# Fitting a nanobody to a HicB family nuclease

This site on a putative RNase H-like HicB family nuclease from Pseudomonadota mixes hydrophobic side chains with acidic ones across strands, loops and a helical surface. Covering a greasy patch is usually favourable, but taking water away from a carboxylate is costly, and a binder here has to reconcile the two. The structures and outcomes below are computed predictions, plausible but never checked by measurement.

Target sequence: MRYPIAIELGDEEHCYGVVVPDLPGCFSSGDSIDDAITNAHEAVMLHLESYLDQGLAFPKPLPIDEHRKNPEFDGWVWAMVSVDLSQLDDNVERVNITVPKRVLRVIDEGAKRAGENRSSFLAKAGLDAARVALEAAIK

Starting nanobody: EVQLVESGGGLVQTGDSLRLSCAASGSTFSKAILAWFRQAPGKQRELVARVSSRGRTVYADFAKVRFTISRDTAKQTVYLQMSSLRPEDTAVYYCAVHYKKDSYWGQGTQVTVSS

Predicted structure:
């Protein structure tokens, strides 16, 4: 899967700004075209990971030729960012944890009521708690 | 390191105008991409507008007619002029500074639009 990126040329006074037309909230910049492409790849990957975390479908990329018709991008440089879906796919990793027996019993009952297995229930609960903690740190 | 302080939010009525300001500290402002985002309760943070270091602007579709982003490099300030406000514009508005792979965010300013 590939996303077009548009790069506003920079100089000693201005950065090379990146817009990803199909991902409106995804921005980056660089000190050169090569630097801007490298930074844009990381920004696109992080942006799409956020879509996965929220269960959202990825925006469908349009061809560069369609985006180039927009006069707002006149004089911009175009490149493609290749997305490796295997790196966005959550590979299951086997982990070992130690949980007090009485706590584990409660966890298993909660998972049962939610119609989930132990691992799925723990991963969801941990992700929810992590998001709350990260939001509080931003404040 | 960049510090951002939004101001100009408040309670207004449908159809009113409001100007948000974001003062930045730090040496990267002139080279940075500046943006306004908003987040309504229970919704994802969404782009409102951005302006490049060269002054080129990109707007979200809902903002394209009613909102104007601008920057004043001498004052290290980015502005969002909002007009024809609607209740659905009610949100916390955040300014952001993007330089290379770094993003800096302000604390946000509340805008509430009553009917």
């Amino acid at each position: 899967m590939r996303y077009p990126i548009a790069i506003e040329l920079g100089d000693e006074e201005h950065c090379y700004g990146v817009v990803v037309p199909d991902l409106p909230g995804c921005f980056s910049s660089g000190d050169s075209i090569d630097d801007a492409i490298t930074n844009a790849h990381e920004a696109v990957m992080l942006h799409l990971e956020s879509y996965l975390d929220q269960g959202l479908a990825f925006p469908k990329p349009l061809p560069i030729d369609e985006h180039r018709k927009n006069p707002e991008f006149d004089g911009w440089v175009w490149a493609m960012v290749s997305v490796d879906l295997s790196q966005l796919d959550d590979n299951v990793e086997r982990v070992n944890i130690t949980v007090p027996k009485r706590v584990l019993r409660v966890i298993d009952e909660g998972a049962k009521r939610a119609g989930e297995n132990r691992s799925s229930f723990l991963a969801k609960a941990g992700l929810d708690a992590a998001r709350v903690a990260l939001e509080a740190a931003i404040k | 390191e960049v510090q951002l302080v939004e101001s100009g939010g408040g309670l207004v009525q449908t159809g009113d105008s409001l100007r948000l300001s974001c003062a930045a500290s730090g040496s990267t402002f002139s080279k940075a991409i500046l943006a306004w985002f908003r987040q309504a309760p229970g919704k994802q943070r969404e782009l409102v507008a951005r302006v490049s270091s060269r002054g080129r602007t990109v707007y979200a579709d809902f903002a394209k007619v009613r909102f104007t982003i601008s920057r004043d490099t001498a004052k290290q300030t980015v502005y969002l002029q909002m007009s024809s406000l609607r209740p659905e514009d009610t949100a916390v508005y955040y300014c952001a500074v993007h330089y290379k792979k770094d993003s800096y965010w302000g604390q946000g300013t509340q805008v509430t639009v009553s009917s």

Numbering runs sequentially along each chain, not by an antibody scheme. Each mutant is made from and compared with the template, meaning the best design so far.

## CDR3 and its neighbouring loops

Should the combination of Ser52Leu, Tyr99Leu and Lys100Ser be avoided? Yes, predicted binding drops, and the starting design remains the template.

In the template, Ser52 of CDR2 hydrogen-bonds to target Glu8, while Tyr99 of CDR3 only grazes the target. Binder Lys100 hydrogen-bonds through its backbone to target Ser29 and forms a salt bridge with target Asp31. Leucine lacks the hydroxyl at 52 and serine lacks the charge at 100, so either loss could matter, but the mutant has no reliable modelled placement to inspect.

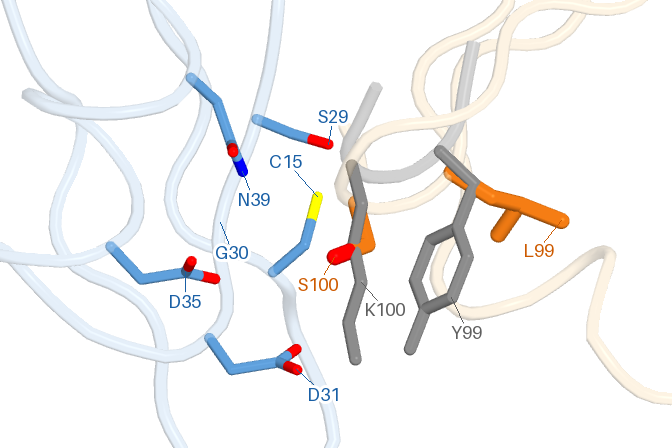
Lys100Ser and Tyr99Leu near target Cys15, Ser29 and Asp31, with old side chains gray, new ones orange and target residues blue. In every panel, a dashed line is a polar contact in that particular model; a bond that most other predictions lack is treated as absent in the text.

How would we characterise the effect of Lys101His? Neutral: predicted binding is about the same, and the change is not kept.

Binder Lys101 merely brushes Asn39 and Glu42 on a target helix, whereas histidine hydrogen-bonds to Asn39. Polar contacts also appear elsewhere, but binder Leu47 and Arg50 leave target Phe27, so gains and losses may cancel.

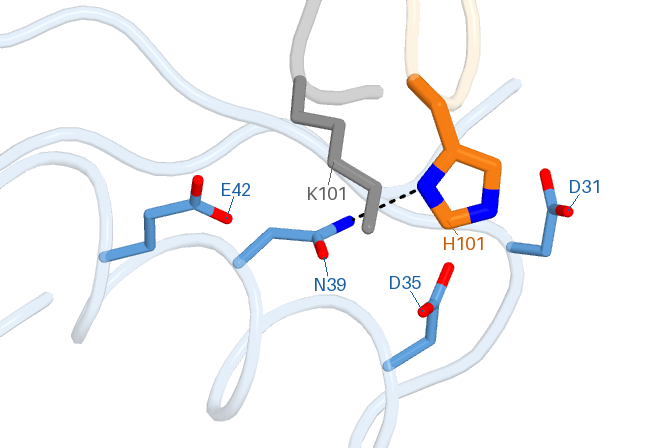
Lys101His beside target Asn39 and Glu42.

What is the expected outcome of Lys31Leu, Arg50Asn and Lys100Gln? Probably diminished binding, so the template stays.

Lys31 of CDR1 lies at the fringe of the interface, and Arg50 of CDR2 rests on target Val19 and Phe27. Asparagine has less reach than arginine, and glutamine at 100 cannot form a salt bridge with target Asp31. The mutant cannot be placed with confidence, which leaves the cause open.

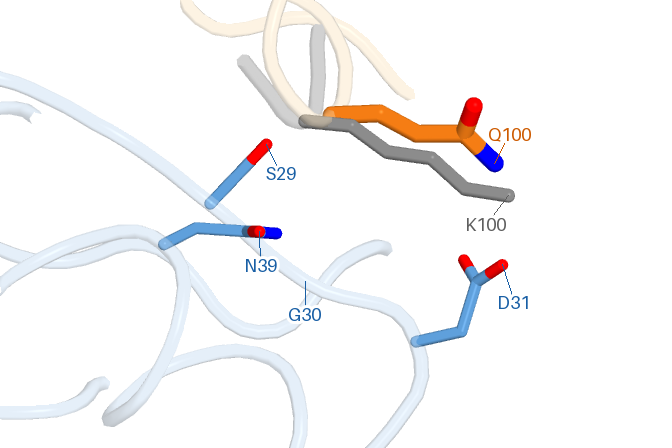
Lys100Gln laid onto the template's pose, near target Ser29, Asp31 and Asn39.

Do Arg50Val, Ser53Tyr and Lys100Tyr cost us anything? Yes, binding is predicted to weaken, and none is kept.

Valine shortens the side chain that reaches target Val19 and Phe27. Bulky rings replace both the small CDR2 serine against target His14 and the lysine paired with target Asp31. Crowding or lost charge could be responsible, though no dependable bound structure emerges.

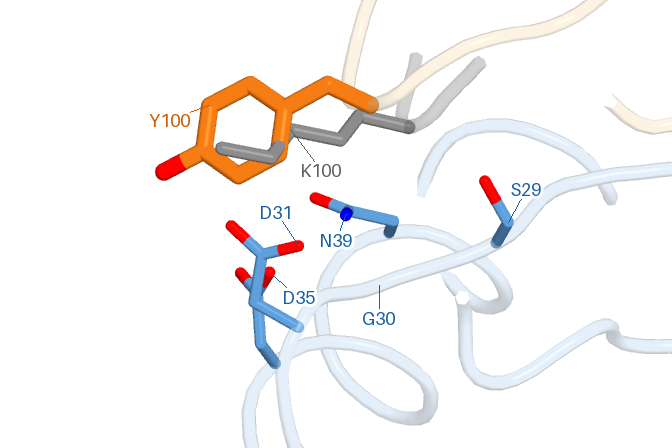
Lys100Tyr laid onto the template's pose, near target Ser29, Asp31 and Asp35.

If we swap in Ile33Ser, Arg54His and Lys100Ile, does the binder hold on any differently? Yes, its predicted hold loosens, and the template stands.

Ile33 of CDR1 covers target Gly17. Arg54 of CDR2 lies against target Glu8 and His14, hydrogen-bonds to the backbone of Leu9 and pairs with Asp11. The mutant gives up hydrophobic bulk at 33 and positive charge at 54 and 100, and its position on the target becomes uncertain.

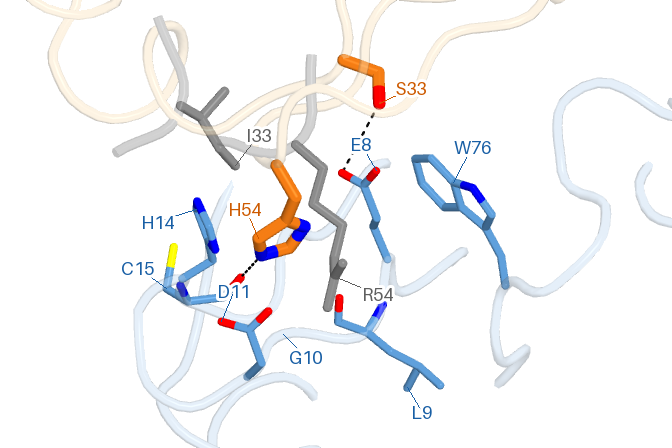
Arg54His and Ile33Ser with target Glu8, Asp11 and His14.

Should Lys100Tyr on its own be avoided? Yes, computed binding drops, so lysine stays.

This change alone is enough to leave the binder without a well-defined placement. Tyrosine could in principle make the same backbone hydrogen bonds to target Ser29, which points to the side chain. Lysine's pairing with target Asp31 probably helps seat that backbone, although the ring may also simply fit poorly.

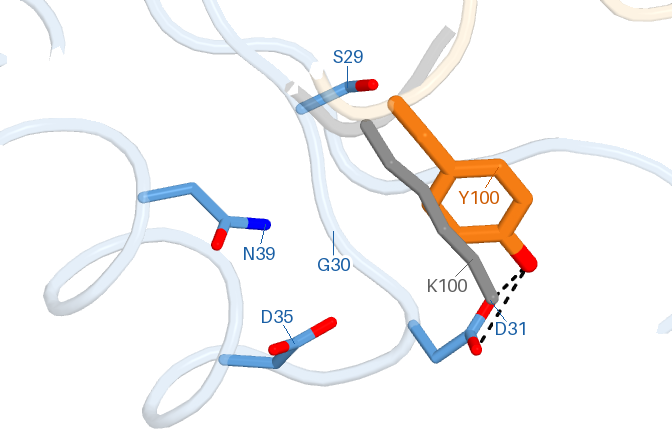
Lys100Tyr beside target Ser29, Asp31 and Asp35.

How would we characterise Ser53Leu, Arg54Phe and Lys100Glu together? Unfavourable: predicted binding suffers, and the template is unchanged.

Leucine adds bulk beside target His14, phenylalanine cannot pair with target Asp11, and glutamate would face target Asp31 with a like charge. Repulsion is plausible, but the bound arrangement is unresolved, and mutants with uncharged residues at binder position 100 also fare worse.

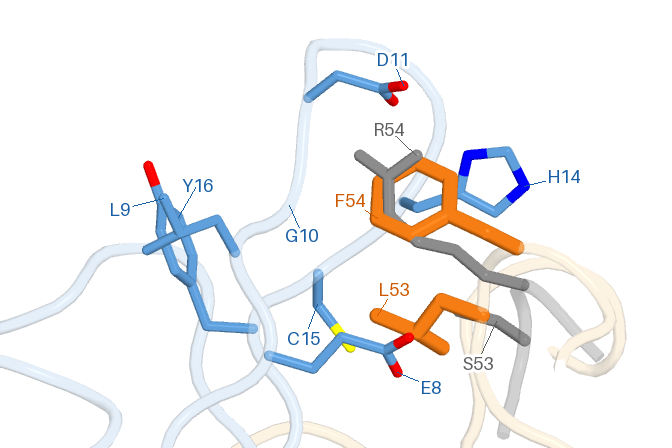
Arg54Phe and Ser53Leu near target Glu8, Asp11 and His14.

## CDR2 and the surface around target Glu8

What binding outcome is expected from Ile33Met, Arg50Asp and Arg56His? Probably little difference, and the changes are not carried forward.

Binder Met33 reaches target Phe27 as well as Gly17, while binder Asp50 keeps Phe27 but loses Val19. In CDR2, Arg56 forms a salt bridge with target Glu8 and hydrogen-bonds to the backbone of Asp74. Histidine bonds to the backbone of target Glu72 instead and stays against Trp76. Either these arginines are dispensable or the new contacts compensate.

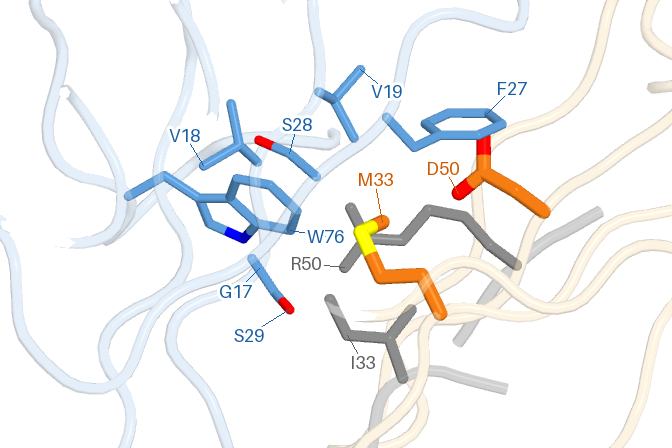
Ile33Met and Arg50Asp with target Gly17, Val19 and Phe27.

Is there a cost to Arg54Pro, Arg56Thr and Lys101His? No, modelled binding holds about level, and the template stays.

Binder Pro54 remains against target Glu8 and His14 but gives up arginine's bonds to Leu9 and Asp11. Binder Thr56 meets Glu8 with a hydrogen bond in place of a salt bridge. Possibly offsetting this, binder His101 settles on the helix and bonds to target Glu42, and binder Lys100 gains a salt bridge with target Asp35.

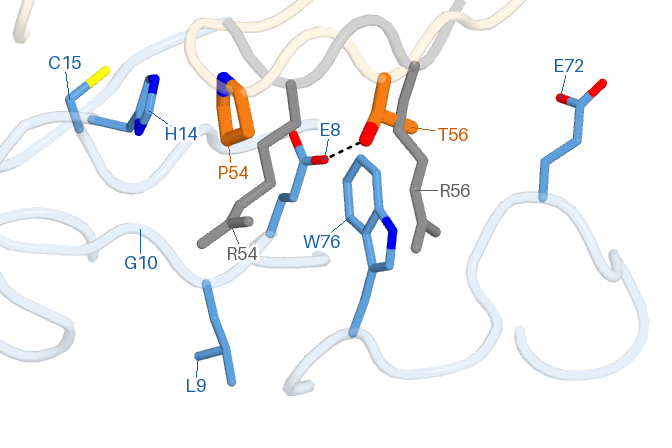
Arg54Pro and Arg56Thr near target Glu8, His14 and Trp76.

With Ser52Arg, Thr57Ser and Lys101Tyr swapped in, does the binder grip any differently? Yes, it is predicted to grip less well, so these are dropped.

Binder Thr57 and Lys101 make only glancing contact, with target Glu72 and the helix respectively, whereas Ser52 hydrogen-bonds to target Glu8. Arginine may be too long for that spot despite its complementary charge. Without a trustworthy structure or a separate test, this remains a guess.

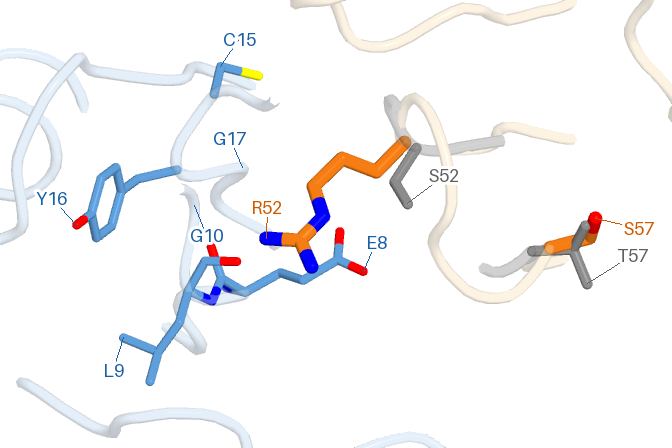
Ser52Arg and Thr57Ser laid onto the template's pose, near target Glu8, Cys15 and Gly17.

## CDR3 and the target helix

Should Lys101Ile be avoided? Not necessarily; it is predicted to be neutral, though it is not adopted.

Isoleucine sits more closely against target Asn39 and Glu42 than lysine does, and binder Arg56 picks up a hydrogen bond to the backbone of target Glu72. As with histidine, closer contact at 101 seems insufficient by itself.

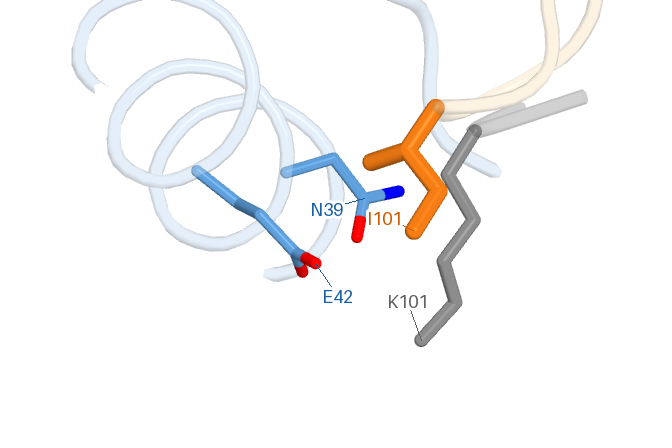
Lys101Ile beside target Asn39 and Glu42.

How would we characterise the effect of His98Phe, Lys101His and Asp102Leu? Strongly favourable: predicted binding improves greatly, and this mutant becomes the template.

Binder Phe98 lies on target Phe27, as histidine does before the change, and His101 rests against target Asn39 and Glu42. Neither residue at binder position 102 makes a lasting contact. Elsewhere, binder Arg50 and Val58 engage target Glu72, and Ser53 bonds to the backbone of target Cys15, while framework Phe37 leaves target Phe27.

Phenylalanine may be a better hydrophobic partner for Phe27, and removing aspartate may ease repulsion from an acidic target. Lys101His alone is neutral, which suggests a role for its companions, but neither is tested separately.

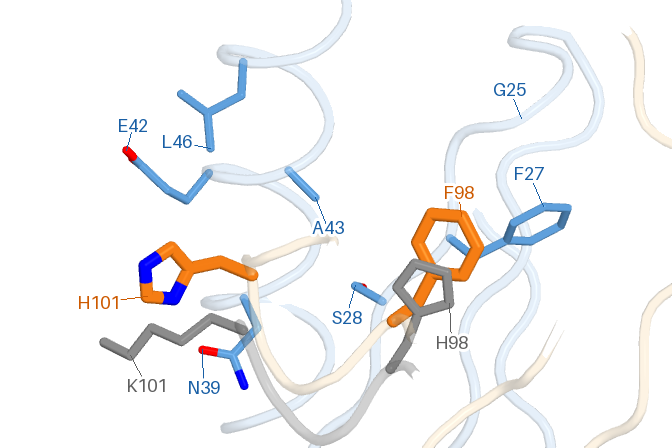
Lys101His and His98Phe with target Phe27, Asn39 and Glu42.

## The target's loops

What is the expected outcome of Arg54Pro alone? Probably improved binding, and proline joins the template.

Contact with target Glu8 and His14 survives, while the salt bridge to Asp11 and the hydrogen bond to Leu9 go. Binder Ser53 now presses against target Cys15, and the backbone of binder Lys31 bonds to target Ser29. Proline may stiffen CDR2 in a useful shape. In the earlier, neutral mutant containing it, the accompanying changes or the different template could mask that benefit.

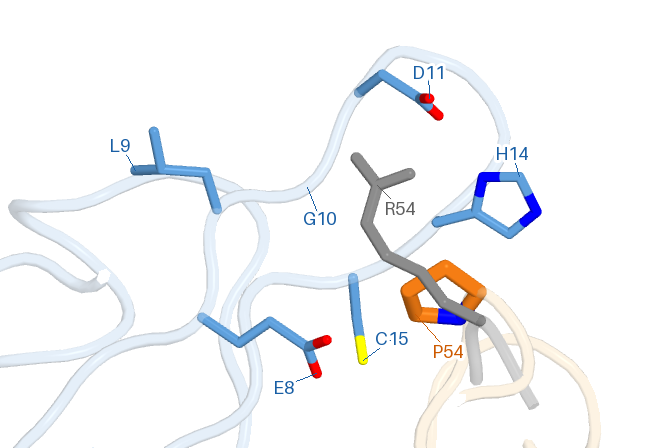
Arg54Pro near target Glu8, Asp11, His14 and Cys15.

Do Thr28Phe, Ala32Ser and Tyr99His cost anything in binding? No, they bring a predicted gain, and all enter the template.

In CDR1, position 28 has no persistent contact before or after, and position 32 still only skims target Cys15. Position 99 of CDR3 likewise stays marginal at target Ser29. Framework Leu47 gains contact with target Phe27, but binder Lys31 loses its contacts with target Cys15 and Ser29, and His101 leaves target Ala43. The contacts do not explain the improvement.

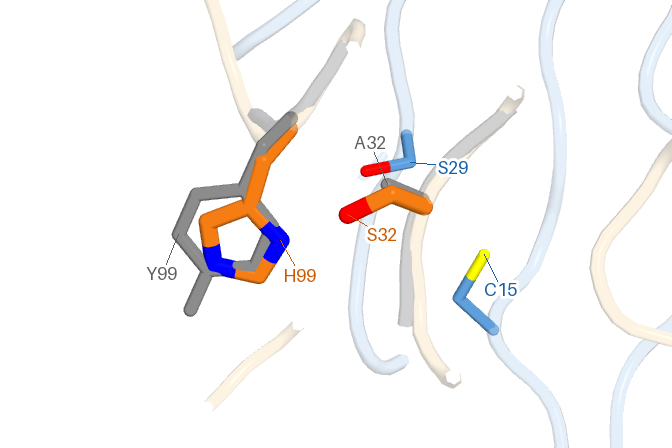
Ala32Ser and Tyr99His with target Cys15 and Ser29.

If we swap in Val58Met, does the binder hold on differently? Not really; the prediction is much as before, and valine stays.

This CDR2 side chain moves from target Glu72 to the aromatic Phe73 and Trp76, natural partners for methionine. However, binder Arg50 loses its salt bridge with Glu72, so the exchange may be an even one.

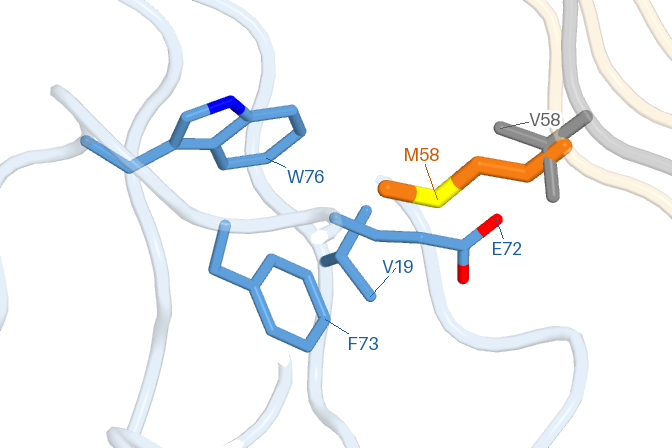
Val58Met near target Glu72, Phe73 and Trp76.

## The target's strands

Should the combination of Ile33Leu, Arg56Gly and Phe98Tyr be avoided? Yes, predicted binding drops steeply, and the template is retained.

Binder Leu33 keeps target Phe27 but loses Gly17. Glycine at 56 gives up arginine's packing and hydrogen bond with target Glu72, and may loosen CDR2. Binder Tyr98 stays on Phe27 and adds a hydrogen bond to the backbone of target Gly25, which does not rescue the mutant. The blame cannot be assigned to one change.

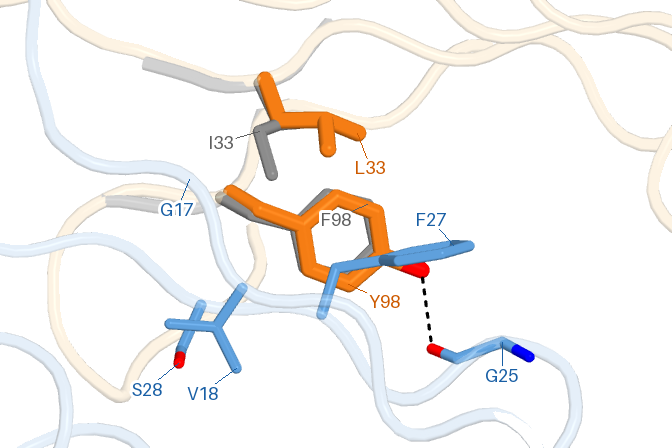
Phe98Tyr and Ile33Leu with target Gly17, Gly25 and Phe27.

How would we characterise Ser52Ile, Pro54Trp and Leu102Ile together? Strongly unfavourable: predicted binding suffers badly, and none is kept.

Binder Ile52 lies against target Glu8 and Trp76 but loses serine's hydrogen bond to Glu8. Binder Trp54 extends proline's footprint to target Gly10 and Asp11 and bonds to the Leu9 backbone, while position 102 loses a faint contact with target Leu46. Covering carboxylates with greasy side chains may cost more than the added contact repays, and proline's rigidity is lost too.

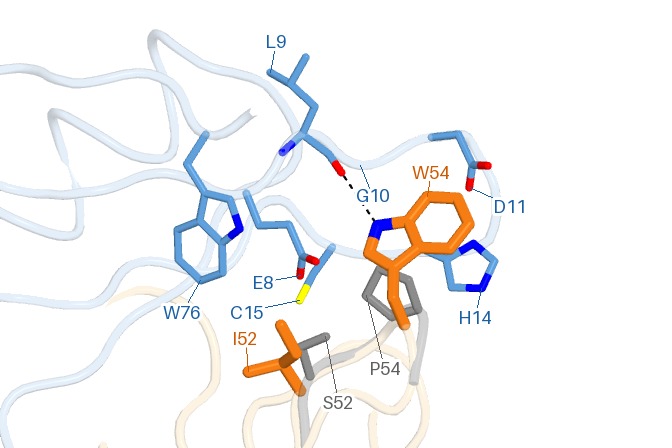
Pro54Trp and Ser52Ile near target Glu8, Asp11, His14 and Trp76.

## The whole interface

The best design carries Thr28Phe, Ala32Ser, Arg54Pro, His98Phe, Tyr99His, Lys101His and Asp102Leu. It is predicted to bind far better than the start, with a confidently modelled interface.

Final sequence: EVQLVESGGGLVQTGDSLRLSCAASGSFFSKSILAWFRQAPGKQRELVARVSSPGRTVYADFAKVRFTISRDTAKQTVYLQMSSLRPEDTAVYYCAVFHKHLSYWGQGTQVTVSS

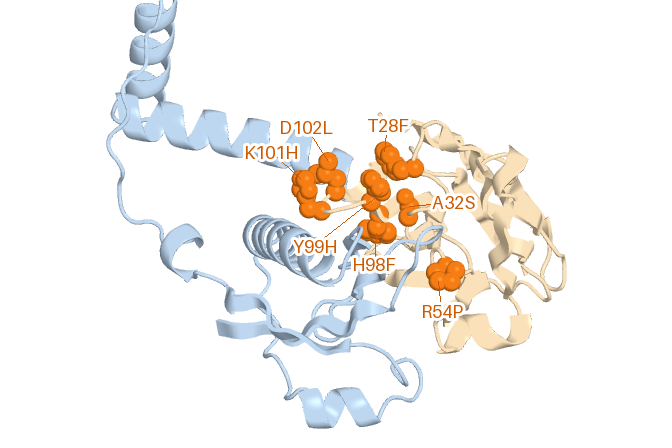
The final complex, with the target pale blue, the binder pale orange and side chains that differ from the start as orange spheres.

In CDR3, the predictions favour lysine at 100, with its backbone bonded to target Ser29 and its charge paired with target Asp31 and Asp35. They favour a hydrophobic cover for target Phe27, supplied by binder Ile33, Leu47 and Phe98 alongside Arg50. Binder position 101 is more permissive, accepting lysine, histidine or isoleucine beside the helix.

In CDR2, the favoured arrangement has a small hydrogen-bond donor at 52 for target Glu8, serine at 53 for the backbone of target Cys15, and proline at 54. Binder Arg50, Arg56 and Val58 gather around target Glu72, though each is replaceable in some mutant. The evidence is most direct for Lys100 and Pro54, which are tested through single changes.

The predictions argue against replacing binder Lys100 and, more tentatively, against bulk at 52, tryptophan at 54, or combining glycine at 56 with changes to the residues covering target Phe27.